Fitting a nanobody to a PilZ domain

A tryptophan, with its broad, flat indole ring, sits on a strand of our target among arginines, a lysine and an aspartate. The target is a PilZ domain-containing protein from Aurantimonas, possibly just one domain of it, and the binder is a nanobody. Every structure and binding effect here is a computed prediction, and any of them may be mistaken.

The target sequence is: MTMHSTSPRAENRMVPRRRTRIQPVKIVTLERTFLEDGTAIDRSSKGARIGRYAARRLPAQIELFDEVDRTFQAGTLVWTRGLQIGLRFTGPVIAANRAEILRLTGRYYAIAD

The starting nanobody is: DVQLVESGGGLVQPGGSLRLSCAASGRPFSSLSFGWFRQAPGKAREFVVAILPDGDTLDAVSLEGRFTISRDNAKNTVYLQINSLRPEDTAVYYCASKDPSGGILEIIFQEFLYWGQGTLVTVSS

Computed backbone of the complex, before any changes:
């Protein structure tokens, strides 16, 4: 696992919790195959704390599918605590295409391009 | 403002166990989060395990629970118990701390402000 290079005091300001509301997400493989549902408890631009509903083993690298924004973001599992995991984002936020959205969601209303 | 001194490193055989200690001073111990990190030769420093002020622990996924952190508020000391030692556990182990101003998410990013000097663990047959 790659550590942060340094943590200067200016970067130690709390990463903005601009998305503080709890949201359902999906955990998928790097090939975007569904693994399980989850809940984003805390999220920032650099990572997320995800609540899970089961303790099945996950791959070390996954993507988080945000059902509200319809985006993927790759990440590495860093830590676990019971049914919670800490995810460090390792890539950019990428918009899902229409086929991916339809495959991954149980809702089809109000899908916009 | 926090001083951390690791001890307990040394040479151990594969399959053995070792307990590292980290003495902390300079701020109220009970309010700090602590973590253990390690750095093998030629590799990036990696997260091992952390403990929060309330005693909750966070375990690195890659290390599969062989590492247990604990804290003793009466002795201002943090411990790392390492079990089932393997040659790939050979590294300098660092104790680190952060104050509680960051959330649990900051431990993911290893934003610890205070670091000890490290203690060397060598696992060799």
């Amino acid at each position: 696992m790659t550590m942060h290079s340094t943590s200067p005091r200016a970067e130690n300001r709390m990463v903005p919790r601009r998305r503080t509301r709890i949201q359902p997400v999906k955990i998928v493989t790097l090939e975007r195959t569904f693994l399980e549902d989850g809940t984003a408890i805390d999220r920032s631009s650099k990572g997320a704390r995800i609540g899970r509903y089961a303790a099945r083993r996950l791959p070390a690298q996954i993507e988080l599918f945000d059902e509200v924004d319809r985006t993927f973001q790759a990440g590495t599992l860093v830590w676990t605590r019971g049914l919670q995991i800490g995810l460090r984002f390792t890539g950019p936020v990428i918009a899902a295409n229409r086929a991916e959205i339809l495959r991954l969601t149980g809702r089809y209303y109000a899908i916009a391009d | 403002d926090v001083q951390l001194v690791e001890s307990g490193g040394g040479l151990v055989q594969p399959g053995g166990s070792l307990r590292l200690s980290c003495a902390a001073s300079g701020r109220p111990f009970s309010s700090l989060s602590f973590g253990w990190f390690r750095q093998a030769p030629g590799k990036a420093r990696e997260f091992v395990v952390a403990i929060l002020p309330d005693g909750d622990t966070l375990d690195a996924v890659s290390l599969e629970g062989r590492f247990t952190i604990s804290r003793d508020n009466a002795k201002n000391t943090v411990y790392l118990q390492i079990n089932s030692l393997r040659p790939e556990d050979t590294a300098v182990y660092y104790c680190a701390s952060k104050d509680p101003s960051g959330g649990i998410l900051e431990i993911i990013f290893q934003e610890f402000l205070y670091w000890g000097q490290g203690t060397l663990v060598t696992v060799s047959s």

Residues are numbered sequentially along each chain, with no antibody numbering scheme. That tryptophan is target W79. At the outset, the nanobody's V61 and D59 make backbone hydrogen bonds to target V78 and T80, its D56 in CDR2 forms a salt bridge with target R81, and hydrophobic CDR3 residues reach target K46, A48, R49 and W79. Each round changes the incumbent, the best nanobody so far, and is judged against it.

Round one makes four CDR3 changes: G to S at position 103, I to F at 108, F to I at 109 and F to N at 112. The result is far superior by the score and becomes the incumbent. The new serine hydrogen-bonds to target D42, a natural partner for a hydroxyl. F108 lies against target V78, W79 and G86, I109 keeps the contact with target K46, and N112 has no lasting partner. As the pose shifts, binder F47 reaches target W79 and binder E111 pairs with target K46, while D59 loses its backbone bond. We cannot credit any one change.

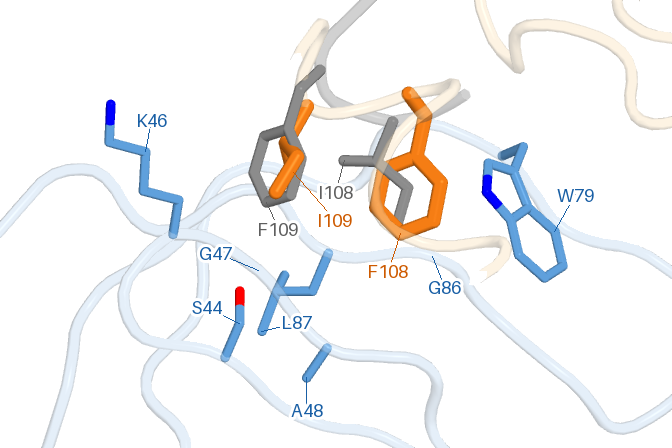
I to F at 108 and F to I at 109 near target K46, W79 and G86, with old side chains gray, new ones orange and target residues blue. Dashes in these pictures mark polar contacts in a single prediction; the text goes by what most predictions agree on, which may be fewer bonds.

Round two tries D to N at position 56, L to I at 58, S to F at 103 and L to F at 105. By the score it is far inferior. The model cannot place this variant reliably, so we know only what was there before: a salt bridge to target R81, a contact with W79, a hydrogen bond to D42, and the binder's leucine 105 nestled against target G47 and A48. Two new rings may crowd that area.

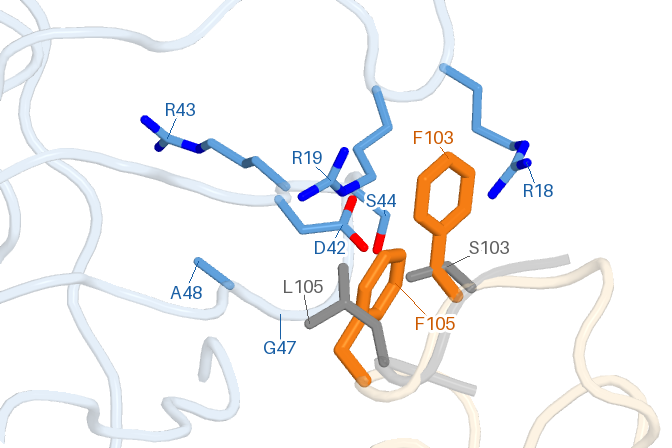
L to F at 105 and S to F at 103, laid onto the earlier pose near target D42, G47 and A48.

Round three is a single change, S to V at position 103. Valine proves superior by the score and is carried forward. It gives up the hydrogen bond and only grazes target D42, while a shift in pose brings binder L58 onto target R81. The contacts don't clearly explain the gain, but that hydrogen bond is evidently dispensable here.

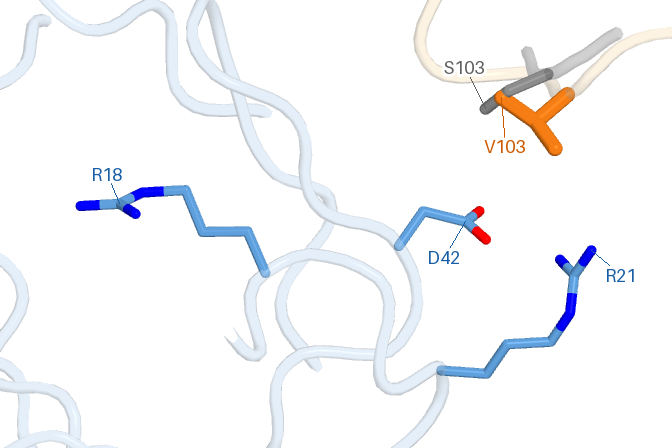
S to V at 103, with target R18, R21 and D42.

Round four brings P to S at position 100, I to P at 104 and F to A at 108. This trio is superior by the score and takes over. S100, like the proline before it, has no stable contact. P104 keeps target R49 and adds both contact and a backbone hydrogen bond with W79, while little A108 lets go of W79 but retains V78 and G86. Perhaps proline stiffens the loop while alanine makes room. The pose moves again: binder L52 and D54 engage target R81, and D59 regains its bond to T80.

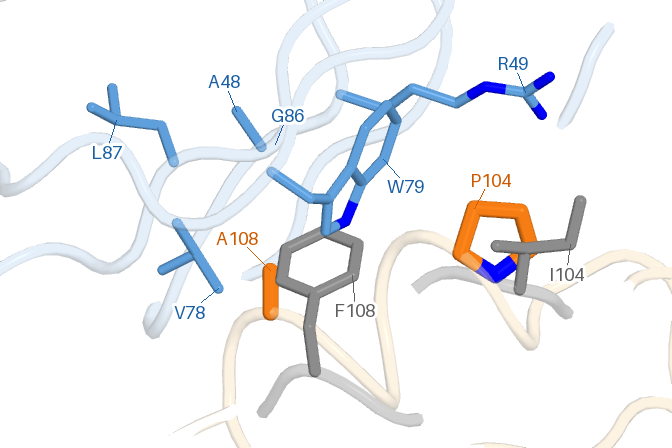
F to A at 108 and I to P at 104, around target R49, V78, W79 and G86.

In round five we have G to L at position 102, which comes out far inferior by the score. The glycine only brushed target D42, and leucine finds no lasting partner, though binder I107 gains contact with W79. Since so little contact is lost, I infer that the loop needs glycine's small size or backbone freedom.

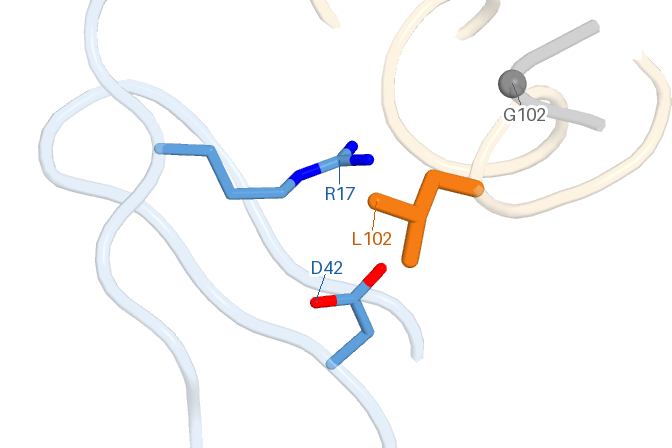
G to L at 102, near target R17 and D42.

Round six combines L to F at position 58, P to R at 104 and L to M at 105. The score rates it far inferior, and no trustworthy pose emerges. All three original residues touched the target, two of them at W79. Arginine at 104 would also bring positive charge toward target R49, a possible source of repulsion.

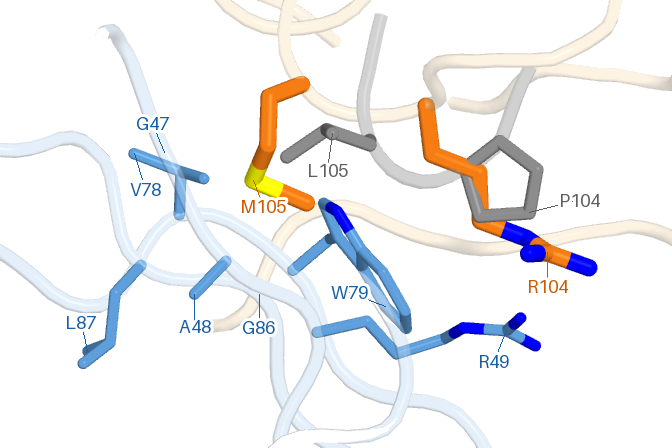
L to M at 105 and P to R at 104, with target A48, R49 and W79.

Round seven takes L to F at position 52, D to A at 56 and A to S at 108. Again the variant is far inferior by the score. F52 and A56 scarcely reach target R81, and both salt bridges to it disappear. S108 trades contact with target V78 and G86 for a hydrogen bond to W79. That may be a poor exchange on a largely nonpolar patch, but the CDR2 losses could matter too.

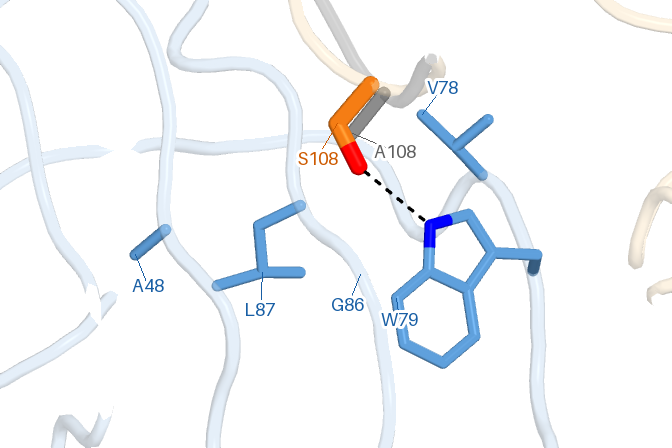
A to S at 108, among target V78, W79 and G86.

Round eight changes L to W at position 105, A to V at 108 and I to P at 109. This design ranks far inferior by the score. None of the three new residues holds a contact, the pose shifts, and binder P104 loses its hydrogen bond to target W79. Added bulk and a new backbone constraint plausibly unseat the loop.

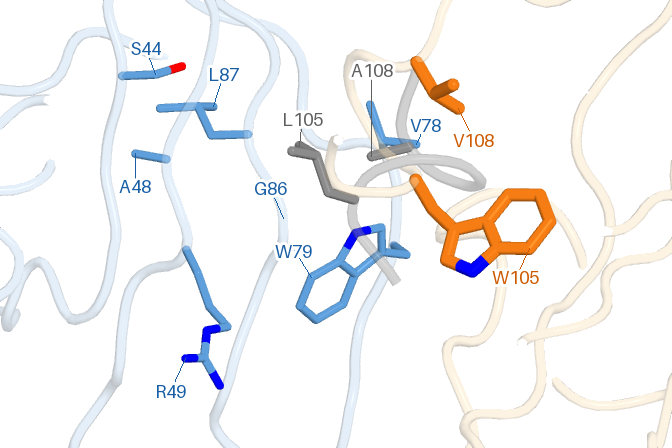
L to W at 105 and A to V at 108, with target A48, V78, W79 and G86.

Round nine has V to S at position 103, E to D at 106 and I to F at 107. It is superior by the score, giving us a new incumbent. Serine recovers the hydrogen bond to target D42, and binder I109 now also reaches target R88. D106 has no stable contact, and F107 only skims target W79, much like their predecessors. Because valine beat serine in round three, either the neighbors supply the gain or the preference at 103 depends on context.

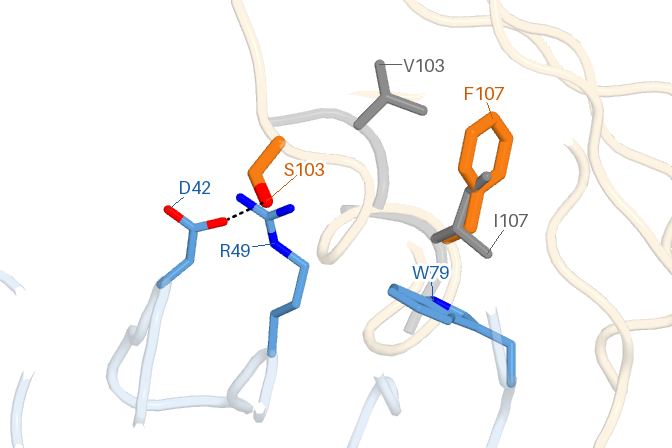
V to S at 103 and I to F at 107, with target D42, R49 and W79.

Round ten tests D to S at position 54 alone. The score is about level, so the incumbent stays. A salt bridge to target R81 gives way to a glancing contact. That bridge seems to add little, perhaps because water competes for the charges.

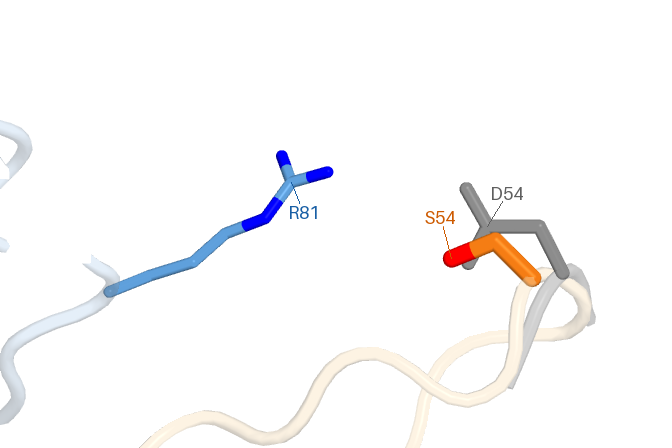
D to S at 54, beside target R81.

Round eleven makes D to E at position 59, S to M at 103, F to H at 107 and I to L at 109. The combination is far inferior by the score. E59 preserves the backbone bond to target T80, H107 drifts clear of the target, and L109 adds target G47. M103 touches target R17 and D42 without serine's hydrogen bond. In the shifted pose, binder L105 loses target R43. No single culprit stands out.

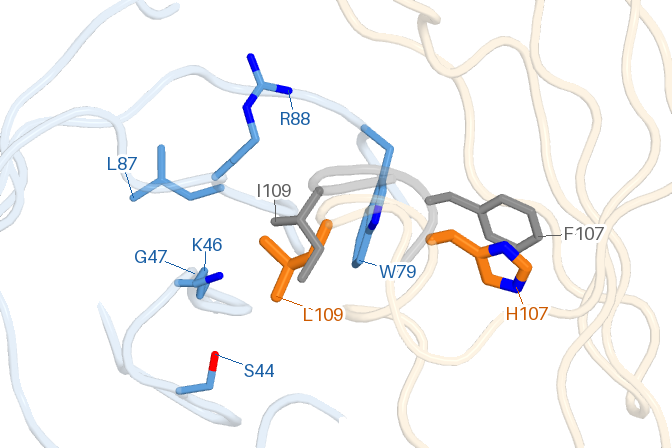
I to L at 109 and F to H at 107, with target K46, G47, W79 and R88.

For round twelve, take D to T at position 59, L to I at 105 and I to L at 109. The outcome is inferior by the score. T59 adds a hydrogen bond to target T80, and L109 again reaches G47. But I105 leaves target D42 and R43 for G86, and binder A108 loses G86 as the pose shifts. Isoleucine branches nearer the backbone than leucine, which may spoil the fit.

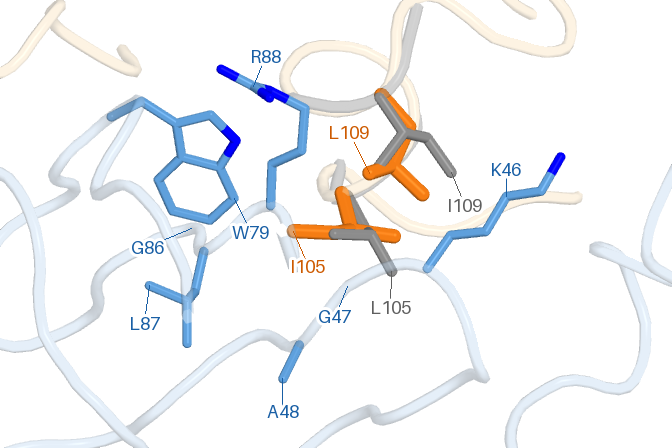
L to I at 105 and I to L at 109 near target K46, G47, A48 and G86, with the old binder laid onto the new pose.

Round thirteen introduces S to D at position 103, P to A at 104 and F to K at 107. Here the score is far inferior, and the model settles on no dependable arrangement. Aspartate would face target D42, like charge against like, and alanine removes the proline ring that rested on target R49 and W79. Either could contribute, as could the lysine.

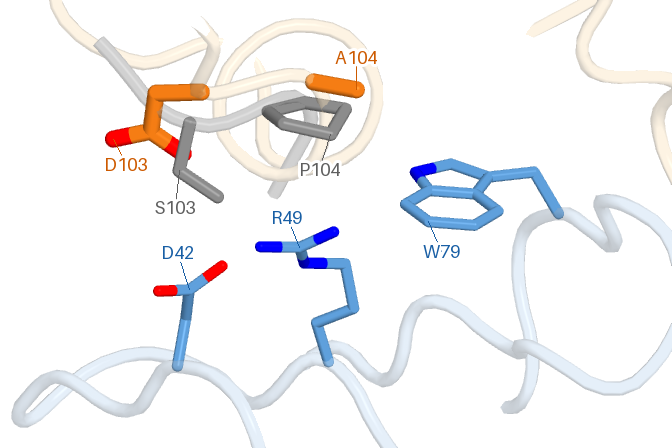
S to D at 103 and P to A at 104, laid onto the earlier pose by target D42, R49 and W79.

Round fourteen offers D to S at position 56, D to E at 59 and E to R at 111. It roughly ties by the score and is not kept. S56 replaces a salt bridge to target R81 with a hydrogen bond, and R111 gives up the bridge to target K46. E59 still bonds to target T80, since that bond uses the backbone. Neither lost charge pair looks essential.

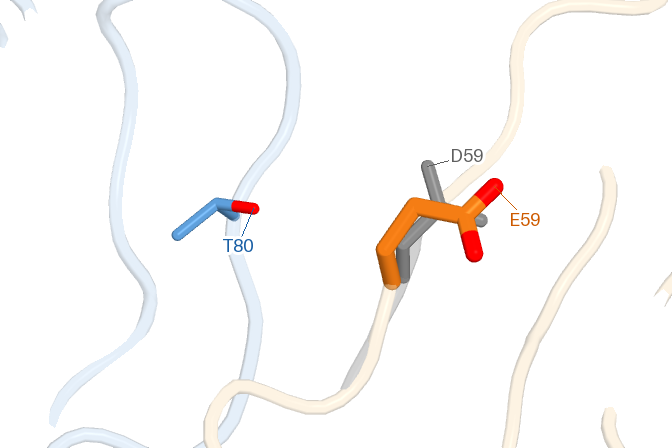
D to E at 59, beside target T80.

Round fifteen applies D to A at position 56, A to I at 108 and I to V at 109. By the score, this is far inferior. A56 touches target R81 without a salt bridge, and V109 falls short of target R88. I108 spreads onto target W79, L87 and R88, yet binder P104 loses its hydrogen bond to W79. The larger side chain may gain its contacts at the loop's expense.

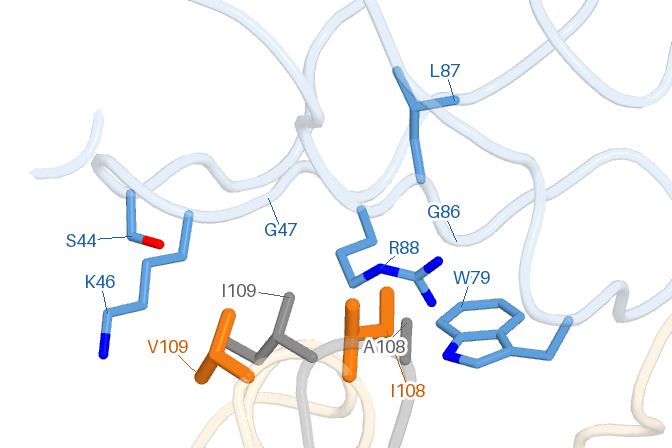
A to I at 108 and I to V at 109, with target K46, W79, G86 and R88.

Round sixteen changes S to D at position 100, S to N at 103, L to G at 105 and I to F at 109. These leave the design far inferior by the score. D100 remains without a partner, and N103 still bonds to target D42. Glycine abandons leucine's contacts with target D42, R43, G47 and A48. F109 moves onto part of that surface as the pose shifts, and binder E111 loses its salt bridge. Removing the leucine is a plausible cause, though not an isolated one.

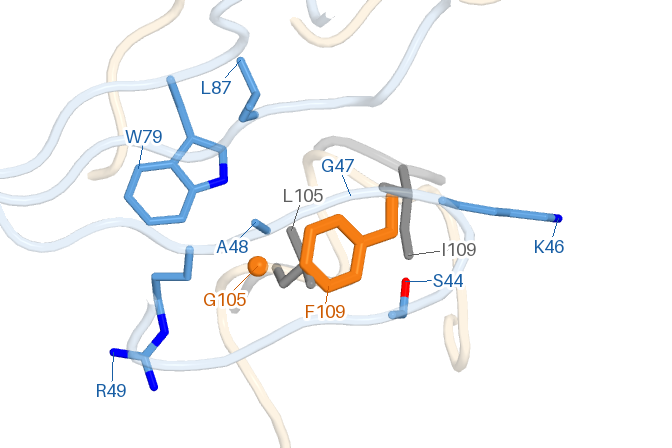
I to F at 109 and L to G at 105, with target S44, K46, G47 and A48.

Round seventeen is simply D to Q at position 56. The score hardly moves, and the incumbent stands. Glutamine still lies against target R81, but the salt bridges from both 56 and 54 vanish. Contact with this arginine apparently serves about as well as charge pairing.

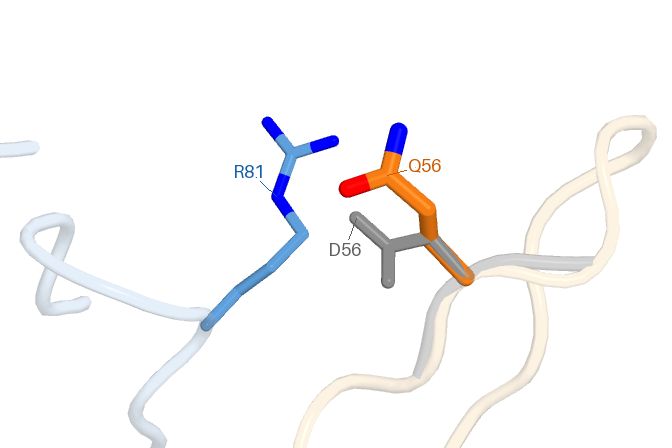
D to Q at 56 beside target R81, with the old binder laid onto the new pose.

Round eighteen joins L to D at position 52, D to E at 59 and S to L at 103. The variant is inferior by the score. D52 hardly meets target R81, and binder D54 and D56 lose their bridges, so extra negative charge buys nothing. E59 keeps its backbone bond, while L103 touches target D42 without hydrogen bonding. Since the bridges were expendable before, the lost leucine at 52 or the added one at 103 seems likelier to matter.

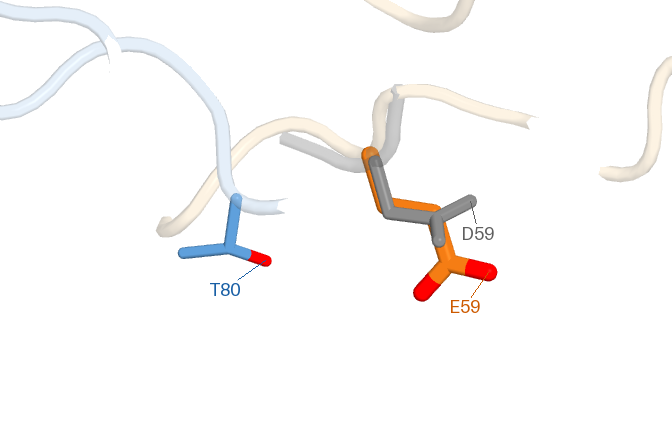
D to E at 59, next to target T80.

The best design overall is therefore the one from round nine, carrying the changes accumulated in rounds one, four and nine. It is far superior to the start by the score, and its interface is predicted with confidence.

Its sequence is: DVQLVESGGGLVQPGGSLRLSCAASGRPFSSLSFGWFRQAPGKAREFVVAILPDGDTLDAVSLEGRFTISRDNAKNTVYLQINSLRPEDTAVYYCASKDSSGSPLDFAIQENLYWGQGTLVTVSS

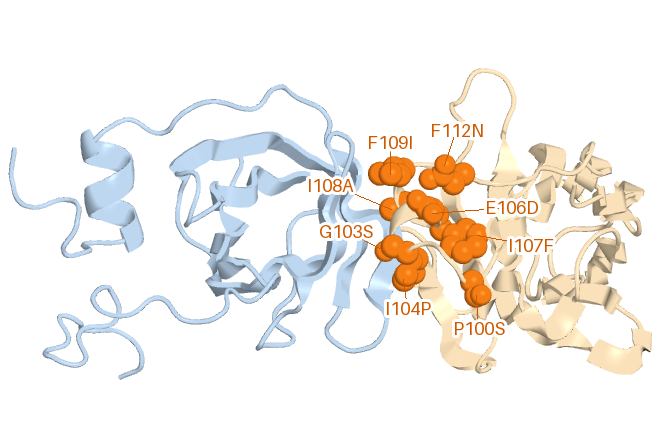
The final complex, with the target pale blue, the binder pale orange and side chains that differ from the start as orange spheres.

So what does this target want? The predictions favor surrounding target W79 with nonpolar groups, here the binder's F47, L58, V61 and P104, supported by backbone hydrogen bonds from binder 61, 59 and 104 to target V78, T80 and W79. In CDR3 they favor glycine at 102, a small serine or valine at 103 beside target D42, proline at 104, leucine at 105 over target G47 and A48, alanine at 108 against target V78 and G86, and isoleucine at 109 along target K46 and R88. Most of these preferences rest on grouped changes, so hold them as a set.

Around target R81, the predictions favor keeping binder L52 and L58 in contact, while the salt bridges from 54 and 56, and probably that from 111 to target K46, are negotiable. They argue against bulk at 102 or 103, an acid facing target D42, replacing P104 or L105, and enlarging 108 once proline occupies 104. An extra contact is unlikely to help predicted binding if it unseats the rest of the loop.